Editing a minibinder against a Thermomonosporaceae anti-sigma factor antagonist

The starting design was a 73-residue minibinder that laid two helices against an anti-sigma factor antagonist from Thermomonosporaceae. All structures here, and all gains, losses and ties, were computed rather than measured.

Target: MNTTYTAEGHIDAHPQVVLSVAHGPGGAIATLQGDLDVATAPALREGLLALLRPGLRLLVLDLSRLWFCDAAGVSVLLGTRRRATLLHIPLRLAAPRSRVAKILEVTGADCGFMIYSTLPEALALPLPPTLGPDRHRALCAG

Starting binder: MKSKEEKEELRRELIEILRFMTKIIVYIIMEFLKKENKGGGGEEDEEDLRDLRRMMRSMQAFLRRMLREFLNQ

Predicted structure:
Amino acid sequence: MNTTYTAEGHIDAHPQVVLSVAHGPGGAIATLQGDLDVATAPALREGLLALLRPGLRLLVLDLSRLWFCDAAGVSVLLGTRRRATLLHIPLRLAAPRSRVAKILEVTGADCGFMIYSTLPEALALPLPPTLGPDRHRALCAG
Amino acid sequence: MKSKEEKEELRRELIEILRFMTKIIVYIIMEFLKKENKGGGGEEDEEDLRDLRRMMRSMQAFLRRMLREFLNQ
């Protein structure tokens, strides 16, 4: 059964971002909808870190509905990755829109993420990323 | 009340964000220069310009908040 988590007025700023979560036997899918900027970053950071509990087998961030991301937003994504690494939870990014994908590339933040073009690809039979994608590794080695 | 170690972590996060802002600003300038060389136009260009302006406003808001925190205002 999927569980949807929507902004119910617990976000301190006017809600410009919605975090929806679906749980399943393989892990959790967190869908980010809206804008990730300096105004929404604190609430989203807290929401994402709350999902990262010991025992979670996988967290997938669905970025298909994330319309805007700036430097504060990139920092939130990296902080989420750092906590996931500490807890040994695999973290995958799915379906970033072209502008968001470009911001991740321009900042170099994409180097630490497993990024997939679609949500189904991110959910495919997961293997621990012992050998990340060759294309991804080559870009980070530059 | 934050410890010295917590203040150091906050400083590192701030530097991280400033580095990202710098890279994004350079990207924005390069995109603007590309559009001038090609003559610009089209609805895709208008959407891109709107997105670039929004990124600039967001960075300005971040810098103002950061300055207030440093000046303890």

On the binder's first helix, I17, F20, M21, I24 and Y27 covered a largely nonpolar target surface including A71, V74, L78, I103 and V106. Its second helix crossed the loops carrying target D35, D37, V38, F68 and D70, and reached target R99.

The first variant changed Y to L at position 27 and D to Q at position 48. The tyrosine had touched target K102, I103 and V106 and hydrogen-bonded to R99, the aspartate's salt-bridge partner. Predicted binding was far weaker. No reliable pose emerged to show which edit mattered.

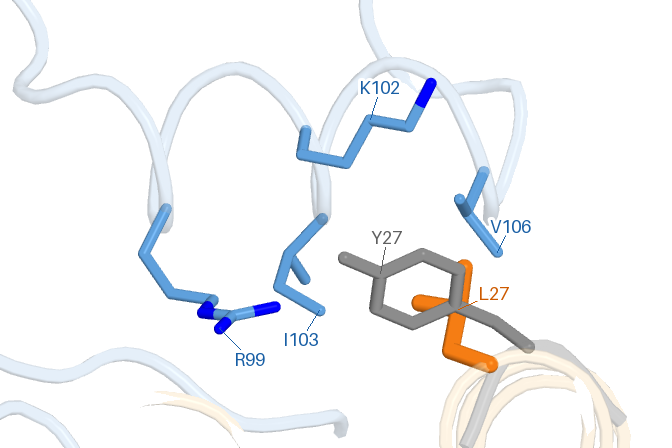
Y to L at position 27, overlaid on the earlier pose, with the old side chain gray, the new orange, and target R99, K102, I103 and V106 blue. The close-ups each come from a single predicted structure, whose polar contacts are dashed; the text counts only contacts that most of the models share.

Next, Y to N at position 27 accompanied R to H at position 54, where arginine had touched target F68 and salt-bridged D35 and D37. The variant came out level in the prediction and was not kept. In a shifted pose, the asparagine touched target V106, while the histidine met D35 and F68 and hydrogen-bonded to D37, perhaps compensating for the lost bridges.

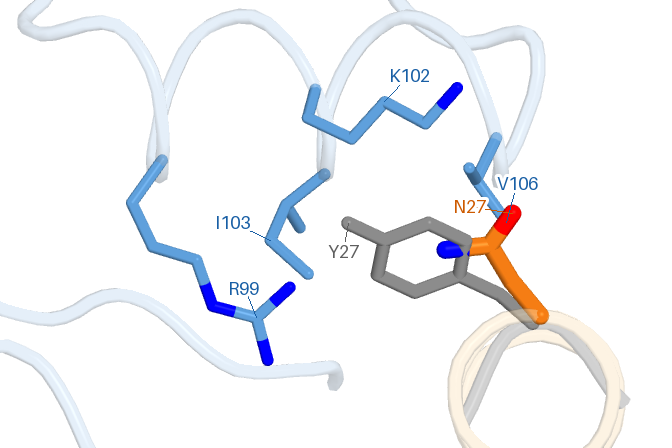
Y to N at position 27, with target R99, K102, I103 and V106.

F to M at position 20 came with M to F at position 21. Both old residues had touched target A71, and the phenylalanine also V74, L78 and T107. This variant was predicted to bind better and became the working design. Binder M20 kept those contacts and added target S75, while binder F21 reached target V38 and D70 besides A71. Broader coverage may have outweighed polar contacts lost by binder E16 and K23.

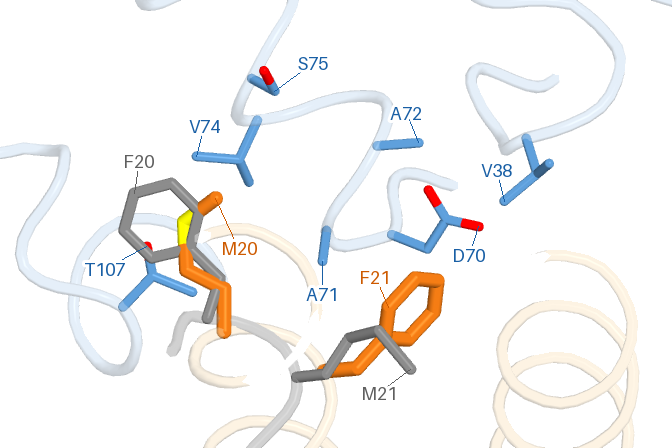
F to M at position 20 and M to F at position 21, with target V38, D70, A71, S75 and T107.

D to E at position 48 lengthened the side chain paired with target R99. It came out far behind in the prediction. The glutamate held no steady contact, and binder I17 and F21 lost packing. The missing bridge alone seemed a poor explanation, since the second variant had also lost it.

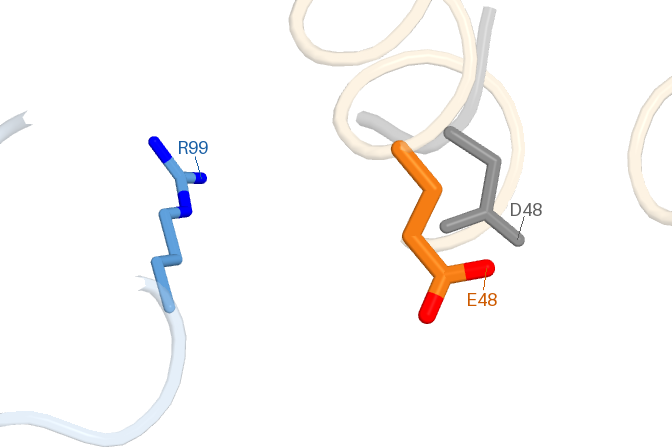
D to E at position 48, with target R99.

R to Q at position 54 and M to I at position 55 replaced residues that shared target F68 and touched D35 and D70, respectively. Predicted binding was much weaker. The binder sat differently, with the glutamine free and the isoleucine against target T107, suggesting the old pair had helped position the helix.

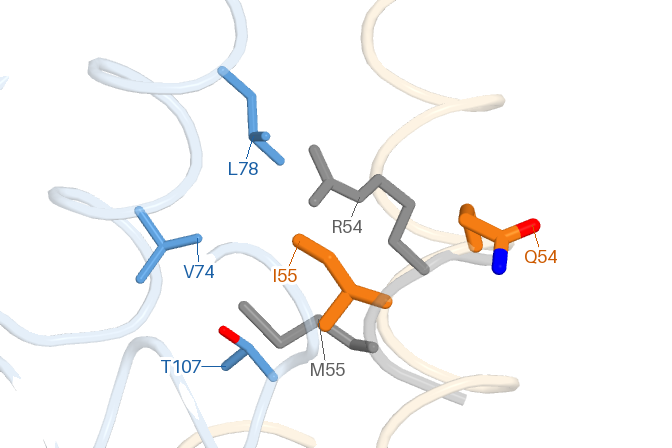
R to Q at position 54 and M to I at position 55, with the old binder overlaid on the new pose near target V74, L78 and T107.

Y to F at position 27 removed the hydroxyl from a ring resting on target K102 and V106. Predicted binding was essentially unchanged, and tyrosine stayed. Phenylalanine made the same contacts, so the hydroxyl probably contributed little.

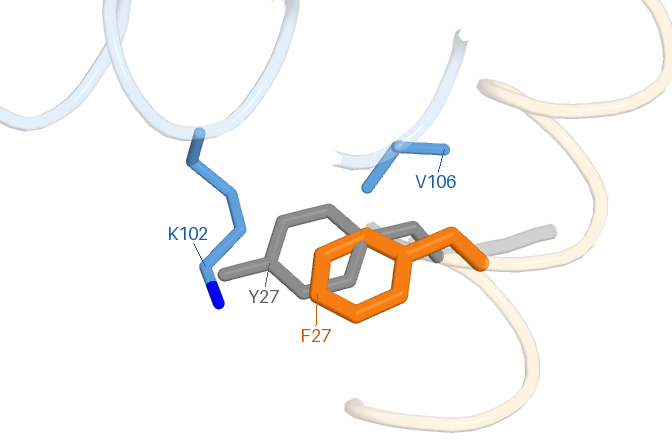
Y to F at position 27, with target K102 and V106.

K to E at position 23 was paired with F to H at position 62. The lysine had grazed target V106 and T107, the phenylalanine V38. The variant was predicted to bind far worse. It had no dependable pose, and those slight contacts did not explain the drop.

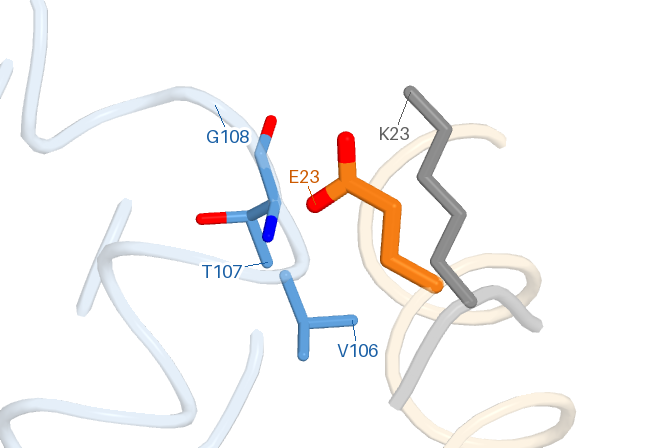
K to E at position 23, overlaid on the earlier pose beside target V106, T107 and G108.

M to N at position 20 and I to H at position 24 altered residues that together covered target D70, A71, V74, S75, L78, I103 and T107. The prediction put this variant far behind. The asparagine retained only target A71 and T107, the histidine only D70 and I103. Polar side chains probably suited this greasy patch poorly.

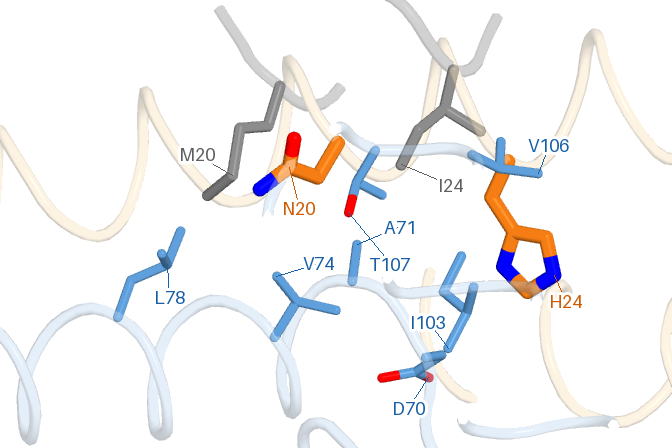
M to N at position 20 and I to H at position 24, with target A71, V74, L78, I103 and T107.

Y to W at position 27 enlarged the ring on target K102 and V106, while S to W at position 58 replaced a hydrogen-bond partner of target D70. Predicted binding was far weaker. No trustworthy pose resulted, though tryptophan in place of serine may have crowded the target's loops.

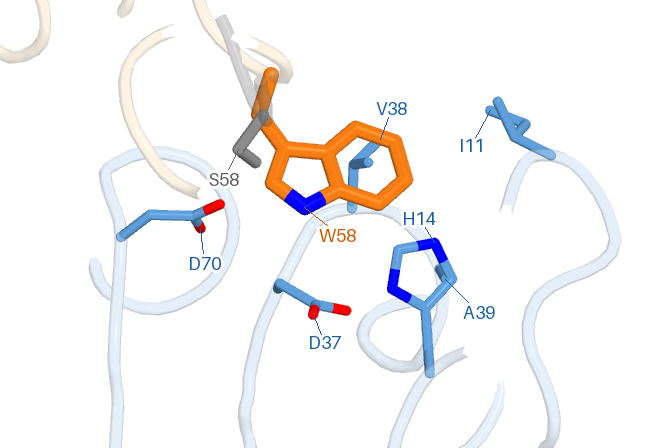
S to W at position 58, with target D37, V38, A39 and D70.

E to V at position 13 and D to L at position 48 replaced the salt-bridge partners of target R45 and R99. The variant tied in the prediction and was set aside. The valine only brushed target S75 and the leucine had no lasting contact, suggesting neither bridge was essential.

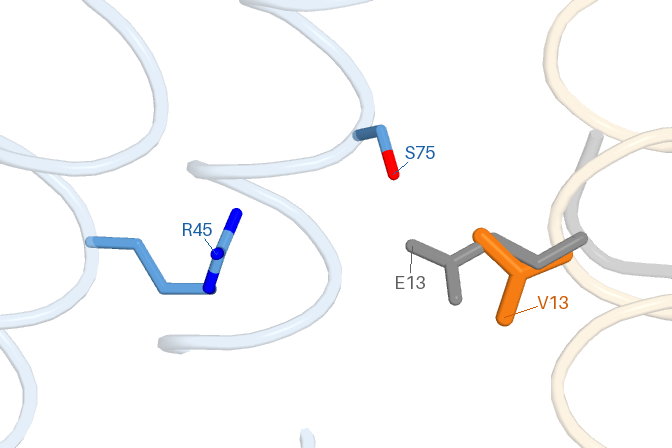
E to V at position 13, with target R45 and S75.

M to I at position 55 returned alongside S to E at position 58. Both old residues had contacted target D70, the methionine also F68. This pair was predicted to bind much worse, without a reliable pose. Target D37 and D70 might have repelled the glutamate, although isoleucine had also featured in an earlier large loss.

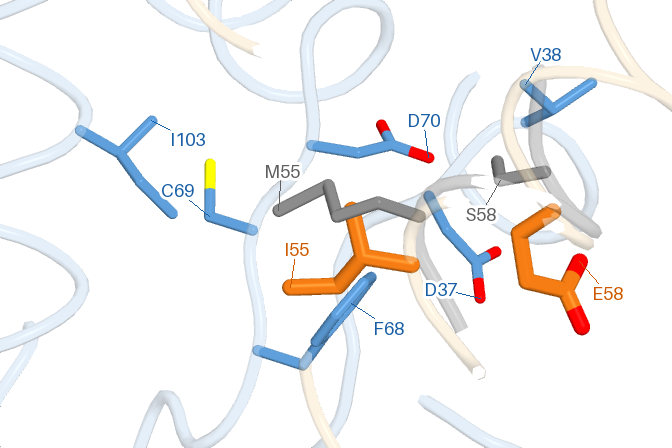
M to I at position 55 and S to E at position 58, overlaid on the earlier pose near target D37, V38, F68 and D70.

M to H at position 55 changed only the residue lying against target F68 and D70. It came out ahead in the prediction and joined the working design. Histidine kept both contacts, and binder R65 gained a hydrogen bond to the backbone of target V38. A polar ring plausibly suited a site both aromatic and acidic.

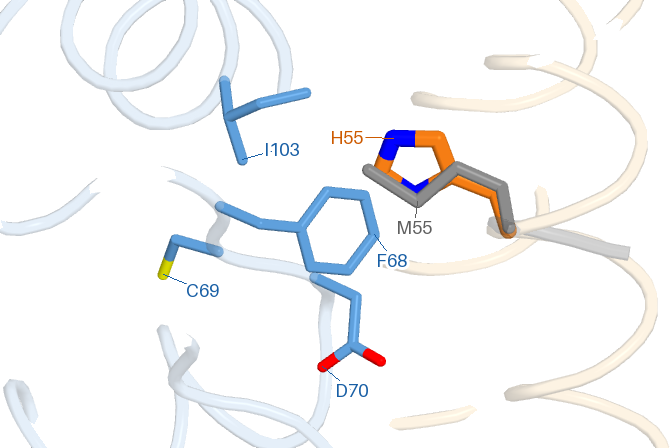
M to H at position 55, with target F68, C69, D70 and I103.

K to L at position 2, which lacked steady target contact, came with F to A at position 62, which grazed target V38. Predicted binding was weaker. Contacts at both positions were similar afterward, but binder I17 and F21 lost packing against target A71, hinting at an indirect effect.

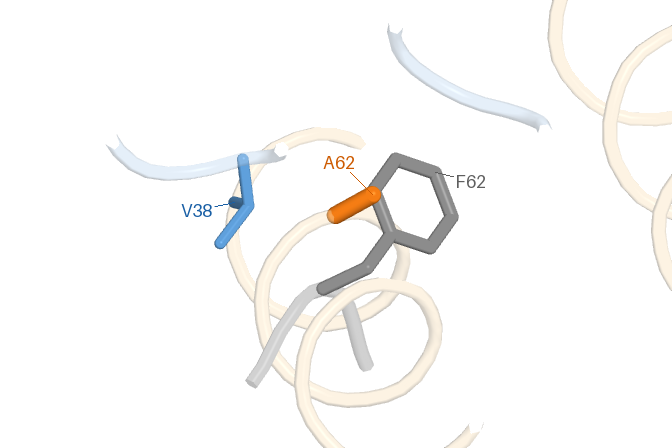
F to A at position 62, with target V38.

I to T at position 17 was combined with D to Y at position 51. The isoleucine had rested on target A71 and S75, and the aspartate had skimmed F68 and R99. Predicted binding was stronger, and both edits were carried forward. The threonine kept target A71 and hydrogen-bonded to S75, while the tyrosine lay against F68 and R99. Either could have supplied the gain.

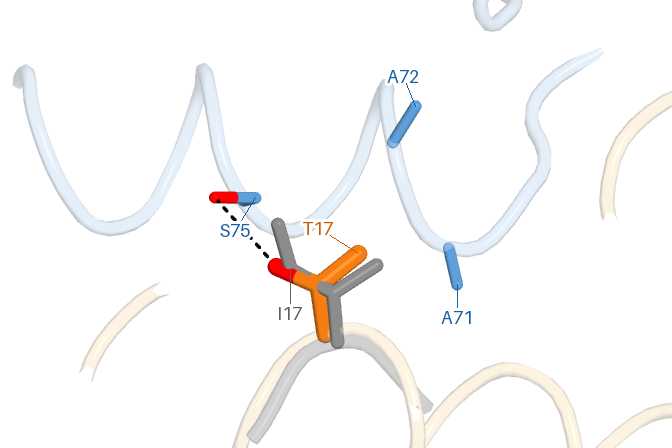
I to T at position 17, with target A71, A72 and S75.

K to P at position 4 altered a residue with no stable target contact. Predicted binding held about steady, and lysine stayed. Proline likewise made no contact, probably explaining the tie, although binder E47 gained a salt bridge to target R99.

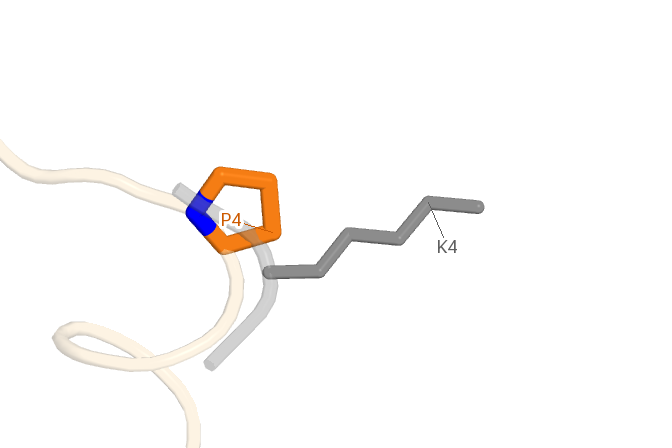
K to P at position 4, with no target residue near enough to draw.

E to D at position 47 came with S to N at position 58. The glutamate had brushed target R99, and the serine had hydrogen-bonded to D70 and the V38 backbone. The pair came out level in the prediction and was dropped. The aspartate salt-bridged target R99, while the asparagine kept the D70 bond and leaned on V38, apparently an even trade.

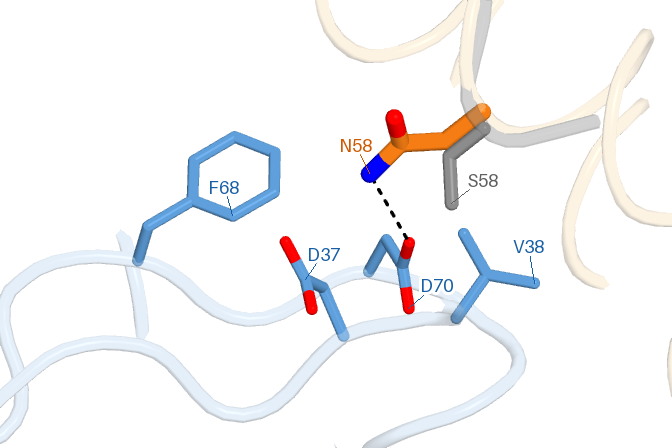
S to N at position 58, with target D37, V38, F68 and D70.

L to E at position 49, off the interface, accompanied A to T at position 61, at the edge of target V38. Predicted binding was similar, so neither was kept. The glutamate stayed free, and the threonine's closer contact with target V38 seemed to add little.

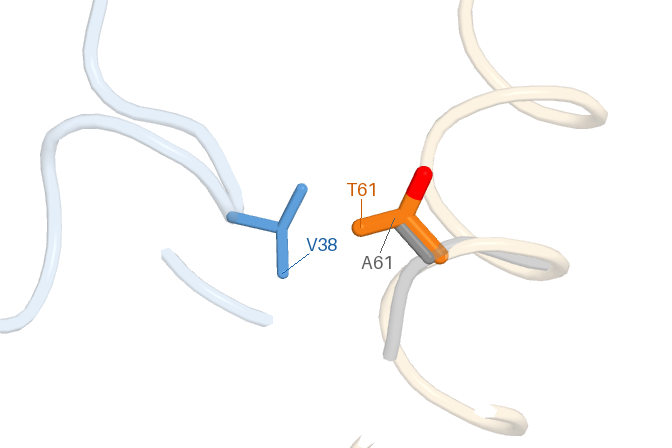
A to T at position 61, with target V38.

S to N at position 58 was also tried alone, replacing the serine bonded to target V38 and D70. The prediction was again level, and serine remained. Asparagine touched target V38 and preserved the D70 hydrogen bond, which may have sufficed.

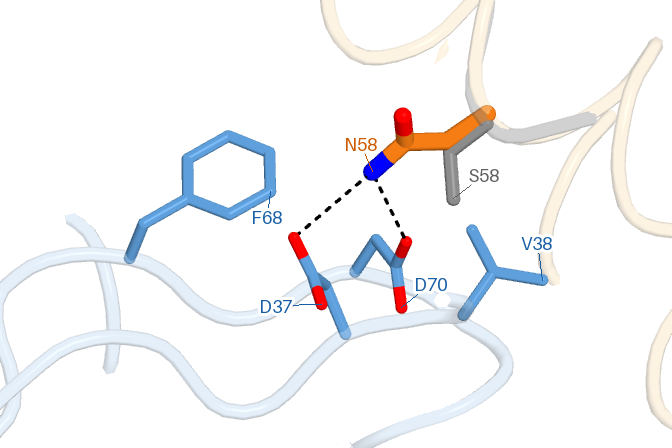
S to N at position 58 alone, with target D37, V38, F68 and D70.

The best design overall carried T17, M20, F21, Y51 and H55. It was predicted to bind far better than the start, with a confidently modelled interface.

Final binder: MKSKEEKEELRRELIETLRMFTKIIVYIIMEFLKKENKGGGGEEDEEDLRYLRRHMRSMQAFLRRMLREFLNQ

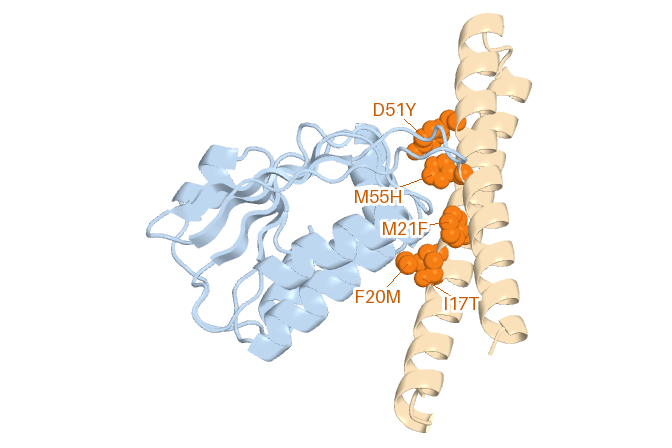
The final complex, with the target pale blue, the binder pale orange and changed side chains as orange spheres.

The predictions favored a nonpolar center on the first helix: binder M20 and I24 over target A71, V74, L78, I103 and T107, with an aromatic F21 reaching target V38. Beside them, a small hydroxyl group at binder position 17 met target S75, and either tyrosine or phenylalanine served at position 27. On the second helix, they favored rings at 51 and 55 around target F68, arginine at 54 facing target D35 and D37, and a small, neutral hydrogen-bonding residue at 58 for target D70. Salt bridges to target R45 and R99 appeared dispensable.

The clearest edit to avoid was D to E at position 48. Polar residues at 20 and 24, isoleucine at 55, bulk or negative charge at 58, and replacement of binder F62 also fell behind in the predictions, but only in paired edits, so their individual costs remained uncertain.